# Shaping a nanobody interface against a DUF1320 protein

The target was a DUF1320 domain-containing protein from Candidatus Bathyarchaeota.

Target sequence: MGYASLEMVKERLGLDPSDTSRDEVLQAKIASADAFIDNLLKPYVEVPLANPPQMVRDASADLAAALFEEDRLAGGGGSQDKIHVWRRRALEALEAYIRETFGGYYTSTESLKGGGVG

Starting nanobody: EVQLVESGGGLVQPGGSLRLSCAASDYTGSLILMGWYRQAPGKGREFVAAITLLGLRIYADSVKGRFTISRDNSKNTVYLQMNSLRAEDTAVYYCAAIADFSTPRYYWGQGTQVTVSS

Predicted structure:
């Protein structure tokens, strides 16, 4: 089971939840998204997450949707704007999760200072 | 196929500094994750630092406050500024990257030796 459900990804893509014709492809995209997420998180926590929080689940769905849309773009359909939006949103959610869960990376003089206070 | 080439390793006294660089070639897109791992003799490979395409910086606890990762997306190059070096930082440092979300495996460089000698 991946961090995202098929329903979450279909919702982003505007696909009918009862249409199972793309389920195998979508599951593969979720697996790729989750592998990336796991590589990003493993310095801080044991992966895969047993109880992924919603923001990690949403990031998985966004990345899987982006991956599926990339296939459509290569075939002459799809939207580069949607791919960009989903990728950015997913990375921002994962950054927020890491910061909130494991401490700020941009907020002290001993670390690289970003914005805000940690 | 992404090729990663490290440079900047060497011999330094405790308390000294080094700057590692890693340039990616044979890849024209922006790498979604770049970073550094290290391996001391007789030990496993250890995460050091990573930086995402959006600029989130991730550090191992052992290097926080002493090491700074940065990237130049126009050159697909990642840097590791290592300050306040200690004997325990002695290792072969490997550049690592994930090229895209569809194949979220690491590509690895050949390694560069860092030796901190008292």
């Amino acid at each position: 089971m991946g961090y995202a459900s098929l329903e979450m990804v279909k919702e982003r893509l505007g696909l009918d939840p009862s249409d199972t014709s793309r389920d195998e492809v979508l599951q593969a995209k979720i697996a790729s998204a989750d592998a990336f997420i796991d590589n990003l998180l493993k310095p801080y926590v044991e992966v895969p997450l047993a109880n992924p929080p919603q923001m990690v689940r949403d990031a998985s769905a966004d990345l899987a949707a982006a991956l599926f849309e990339e296939d459509r773009l290569a075939g002459g359909g799809g939207s580069q704007d949607k791919i960009h939006v989903w990728r950015r949103r997913a990375l921002e959610a994962l950054e927020a999760y890491i910061r909130e869960t494991f401490g700020g990376y941009y907020t002290s003089t001993e670390s690289l200072k970003g914005g805000g206070v940690g | 196929e992404v090729q990663l080439v490290e440079s900047g390793g060497g011999l330094v006294q405790p308390g000294g500094s080094l700057r590692l660089s890693c340039a990616a070639s044979d890849y024209t897109g922006s790498l979604i994750l770049m970073g550094w791992y290290r391996q001391a003799p007789g030990k496993g490979r250890e995460f050091v630092a990573a930086i995402t395409l959006l600029g989130l910086r991730i550090y191992a606890d052992s290097v926080k406050g002493r090491f700074t990762i940065s990237r130049d997306n126009s050159k697909n190059t990642v840097y590791l500024q290592m300050n306040s070096l200690r004997a325990e930082d002695t290792a072969v440092y490997y550049c690592a990257a994930i090229a895209d979300f569809s194949t979220p495996r690491y590509y690895w460089g050949q390694g560069t030796q860092v030796t901190v000698s008292s």

The site combined target helices, bearing F36, N39, L91 and E95, with target loops bearing P43, Y44, Y105 and Y106. The binder's CDR3 loop lay around target F36 and N39, while CDR2 reached target Y44, L91, E95 and Y106. Numbering is sequential along each chain and follows no antibody scheme. All structures and binding outcomes were computed rather than measured. Each trial modified the incumbent, the best design up to that point.

## Trial 1: P104L

Binder P104, in CDR3, rested against target S32, A35 and F36, and its backbone hydrogen-bonded to target N39. With P104L introduced, predicted affinity fell sharply, and proline stayed. The variant could not be placed reliably. Proline's compact ring probably shaped the loop to fit this helix in a way leucine could not.

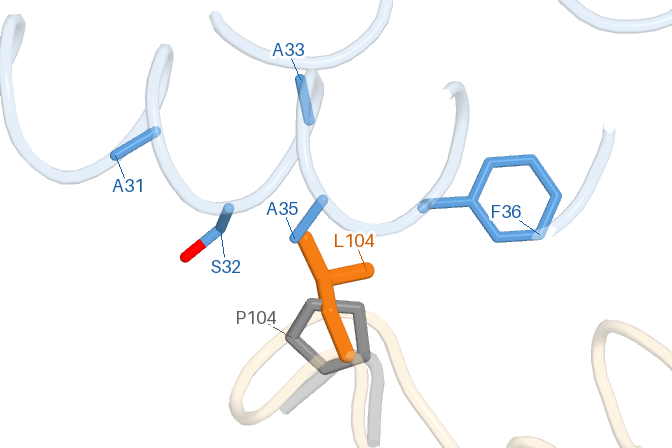
P104L overlaid on the earlier pose near target S32, A35 and F36, with the old side chain gray, the new one orange and target residues blue. Only one of the repeated predictions is pictured each time, with dashes for its possible hydrogen bonds; the text follows the consensus of the predictions, so the two can differ.

## Trial 2: I98A

Binder I98, also in CDR3, touched target F36 and N39. I98A was predicted to be strongly unfavorable and was dropped. No dependable pose emerged, but shortening the side chain likely removed hydrophobic cover from the target's aromatic ring.

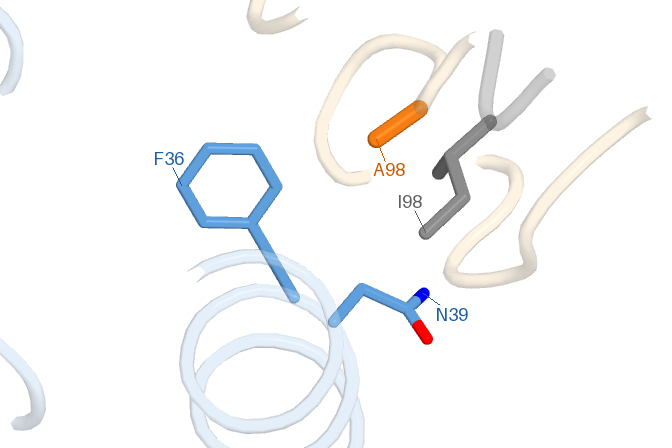
I98A beside target F36 and N39.

## Trial 3: L56P

Binder L56, in CDR2, lay against target E95 and Y106. Checked in silico, L56P looked like a major downgrade, so leucine remained. The binding geometry became uncertain. Proline has less reach than leucine and restricts the backbone, and either property could have hurt.

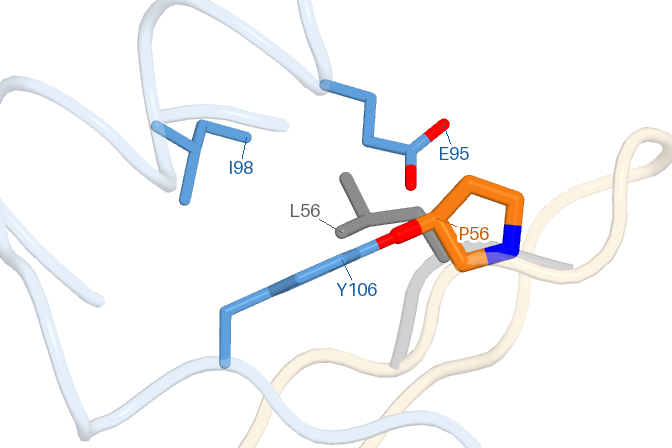
L56P with target E95, I98 and Y106.

## Trial 4: L33G/L56F

Binder L33, in CDR1, grazed target F36 and L40, while binder L56 met target E95 and Y106. Relative to the incumbent, L33G/L56F was predicted to disfavor complex formation strongly and was discarded. It gave no trustworthy pose. Glycine may have loosened CDR1, or phenylalanine may have fitted poorly, but the effects could not be separated.

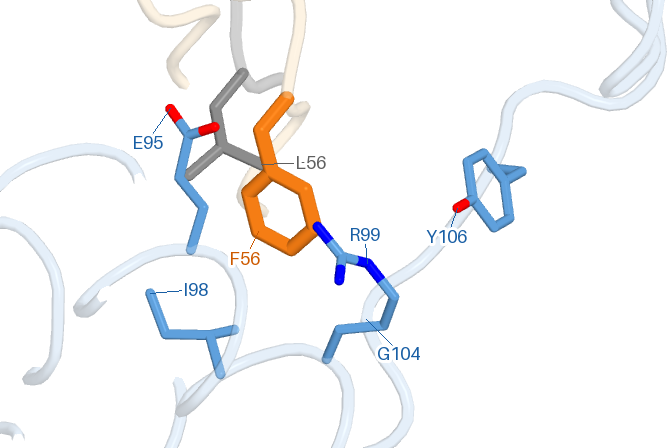
L56F among target E95, I98, R99 and Y106.

## Trial 5: L54F

Binder L54, in CDR2, contacted target L91. Introduced into this binder, L54F was roughly neutral for predicted binding and was not retained. The ring reached target H84, R87, R88 and L91, but the pose shifted and binder L56 lost target Y106. The gain and loss may have cancelled.

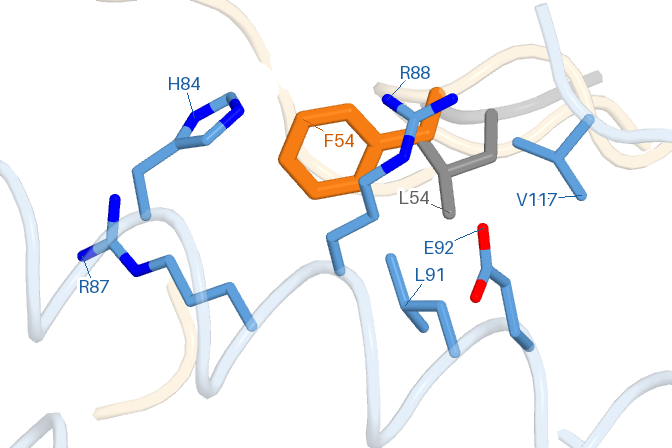
L54F near target H84, R87, R88 and L91.

## Trial 6: G55L

Binder G55, in CDR2, only brushed target Y106. With G55L introduced, modelled affinity held about steady, and the incumbent stood. The pose moved, yet leucine found no consistent partner, suggesting that a side chain here had little target surface to cover.

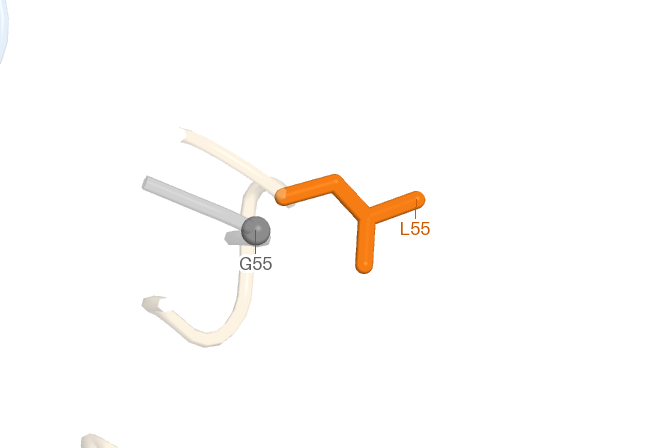
G55L, with no target residue close enough to be drawn.

## Trial 7: I32Y/I98Q

Binder I32, in CDR1, touched target F36, and binder I98 touched target F36 and N39. I32Y/I98Q was unfavorable for computed binding and was set aside. Its placement was unreliable. A bulky tyrosine, a polar glutamine or both may have disturbed the hydrophobic cluster around target F36.

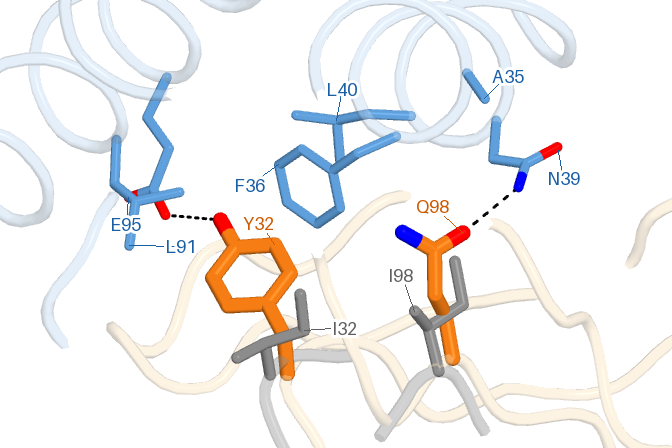
I32Y/I98Q with target A35, F36, N39, L40, L91 and E95.

## Trial 8: R57T

Binder R57, in CDR2, leaned on target Y106 and L112. Checked in silico, R57T looked like an upgrade, and the variant became the incumbent.

In a shifted pose, both the backbone and the hydroxyl of binder T57 hydrogen-bonded to the backbone of target Y105. Binder T52 and L54 gained contact with target E95, and binder L53 with target L91, while binder K64 lost target Y105. The benefit plausibly came from this reseating of CDR2 as a whole.

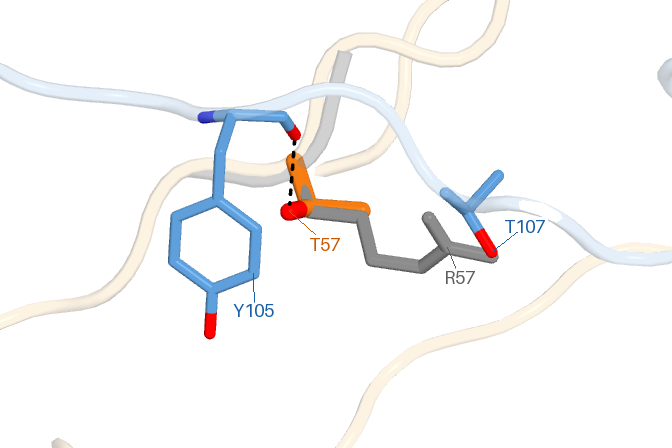
R57T near target Y105 and T107, with the old binder overlaid on the new pose.

## Trial 9: I58N/Y59L

In CDR2, binder I58 touched target Y44 and I98, and binder Y59 touched target Y105. Relative to the incumbent, I58N/Y59L was predicted to favor complex formation strongly. Both changes were carried forward alongside R57T.

Binder N58 stayed against target Y44 and hydrogen-bonded to it and to the backbone of target G103. Binder L59 kept the contact with target Y105. Binder T57 now packed against that tyrosine but lost its side-chain hydrogen bond to it, and binder R71 lost target L112. An amide may have suited the polar groups of these loops better than isoleucine did, although neither change was tested alone.

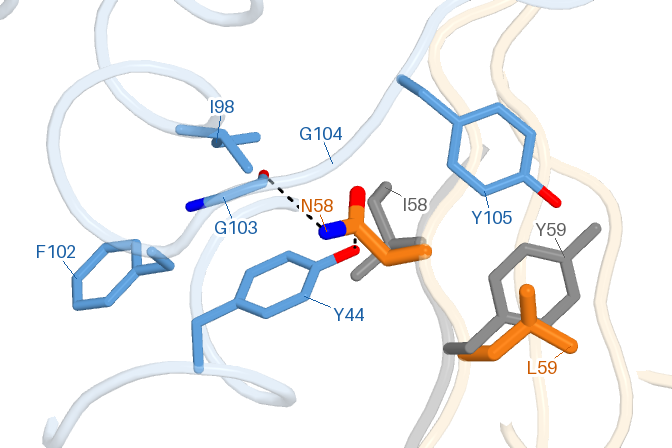
I58N/Y59L among target Y44, I98, G103 and Y105.

## Trial 10: F101Y

Binder F101, in CDR3, sat among target F36, L63, R87 and L91. Introduced into this binder, F101Y was about neutral for modelled binding, and phenylalanine was kept. Tyrosine made similar contacts, exchanging target L91 for V117. The shared aromatic ring probably mattered more than the added hydroxyl.

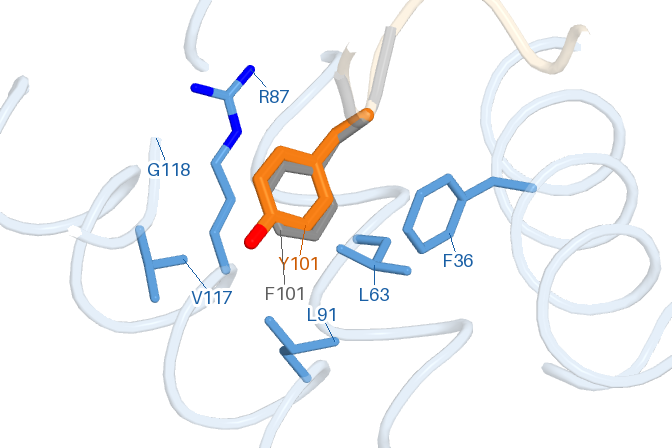
F101Y with target F36, L63, R87, L91 and V117.

## Trial 11: I32G/Y106L

Binder I32 contacted target F36. Binder Y106, in CDR3, lay along target N39 and K42 and hydrogen-bonded to the backbone of that asparagine. With I32G/Y106L introduced, predicted affinity dropped steeply, and the pair was rejected. No convincing pose was found. Glycine removed a hydrophobic side chain and leucine lacked tyrosine's ring and hydroxyl, so either could have been responsible.

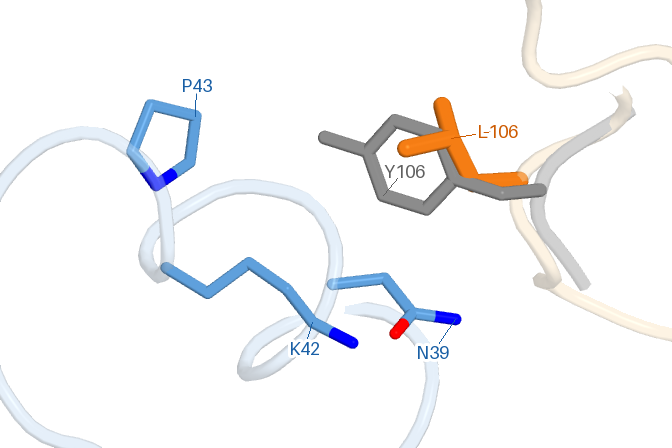
Y106L overlaid on the earlier pose beside target N39, K42 and P43.

## Trial 12: T57R

Binder T57 packed against target Y105, shared a backbone hydrogen bond with it, and also hydrogen-bonded to target T107. T57R, a return to the starting residue, was favorable for predicted binding and gave a new incumbent.

Arginine kept both interactions with target Y105 and formed a salt bridge with target E110. Hydrogen bonds from binder G55 to target T107 and from binder S102 to target R87 were lost. The contrast with trial 8 suggests that context mattered: with CDR2 reseated and N58 and L59 beside it, arginine could reach an acidic partner it had originally lacked.

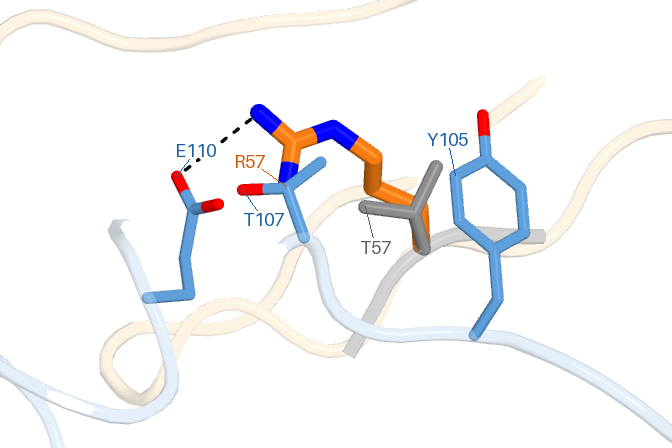
T57R with target Y105, T107 and E110.

## Trial 13: R57S/F101R

Binder R57 engaged target Y105 and E110, while binder F101 touched target F36, L63 and R87. Checked in silico, R57S/F101R looked like a severe downgrade and was not adopted. The complex had no well-defined arrangement. Serine could not supply the salt bridge, and arginine would bring positive charge near hydrophobic residues and target R87. Either might explain the loss.

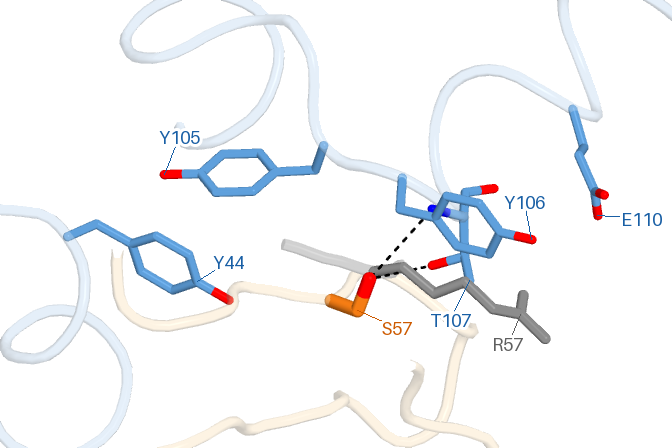
R57S near target Y44, Y105, T107 and E110.

## Trial 14: L56R

Binder L56 was by now surrounded by target E95, I98, R99, G104, Y105 and Y106. Relative to the incumbent, L56R was predicted to disfavor complex formation strongly, so leucine stayed. No reliable pose remained. Despite the nearby glutamate, this pocket between helix and loop probably suited a compact hydrophobic group better than a long, charged one.

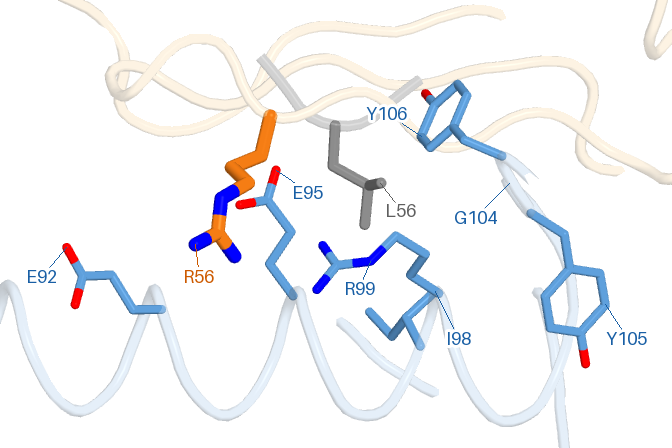
L56R among target E95, I98, R99, Y105 and Y106.

## Trial 15: L54F

Binder L54 now contacted target R88, L91, E92 and E95. Introduced into this incumbent, L54F was a setback for predicted binding and was dropped. Phenylalanine kept those partners and added a backbone hydrogen bond to target E95, while binder I32 gained target L91. These contacts did not explain why a previously neutral change now hurt.

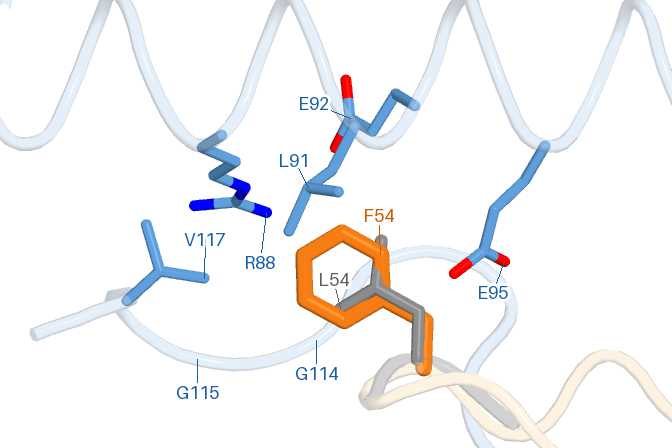
L54F beside target R88, L91, E92 and E95.

## Trial 16: D100W/R105Q

In CDR3, binder D100 made only glancing contact with target F36, as did binder R105 with target N39. With D100W/R105Q introduced, computed affinity fell sharply, and the incumbent was retained.

Tryptophan settled against target F36, L63 and R87, while glutamine remained marginal. Binder F47 lost target Y44, and binder S102 lost its hydrogen bond to target E70. Tryptophan may have competed for the surface used by binder F101, though its effect was not isolated.

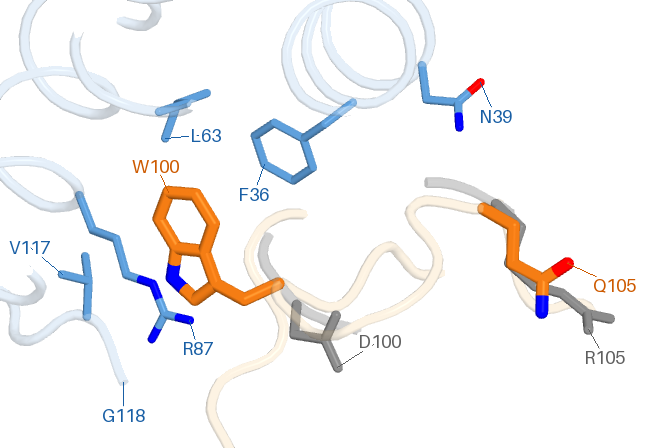
D100W/R105Q with target F36, N39, L63 and R87.

## The resulting design

The best design came from trial 12: EVQLVESGGGLVQPGGSLRLSCAASDYTGSLILMGWYRQAPGKGREFVAAITLLGLRNLADSVKGRFTISRDNSKNTVYLQMNSLRAEDTAVYYCAAIADFSTPRYYWGQGTQVTVSS

Because position 57 had returned to arginine, it differed from the start only by I58N/Y59L. Its interface was modelled with confidence, and its predicted binding was far better than that of the starting nanobody.

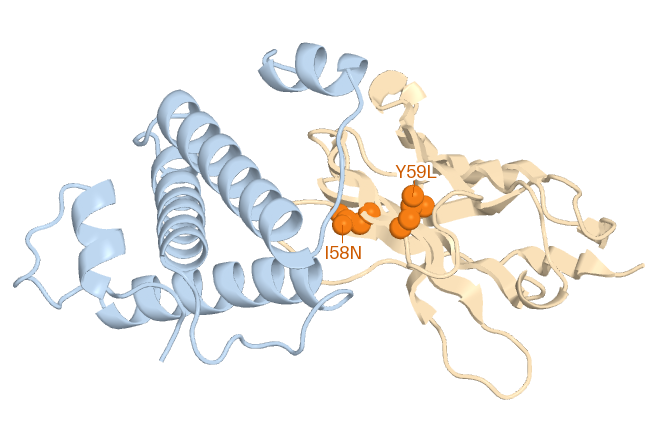
The final complex, with the target pale blue, the binder pale orange and side chains that differ from the start as orange spheres.

## What this target wants from a binder

Around target F36 and N39, the predictions favored hydrophobic cover from binder I98, a compact proline at 104 and an aromatic ring at 101, either phenylalanine or tyrosine. Binder I32 and Y106 also lined this patch, although they were changed only in pairs.

In CDR2, the predictions favored leucine at 54 against the target helix and leucine at 56 in the adjoining pocket. They also favored polar N58 together with L59, facing target Y44, G103 and Y105. With that pair present, arginine was preferred to threonine at binder position 57, where it shared a backbone hydrogen bond with target Y105 and a salt bridge with target E110.

The predictions argued against shrinking binder I98, replacing binder P104 with leucine, or putting proline or arginine at 56. Added bulk at binder positions 54 and 55 brought no predicted gain, and D100W/R105Q was costly despite its new contacts, so a side chain should not be enlarged merely to touch more of the target.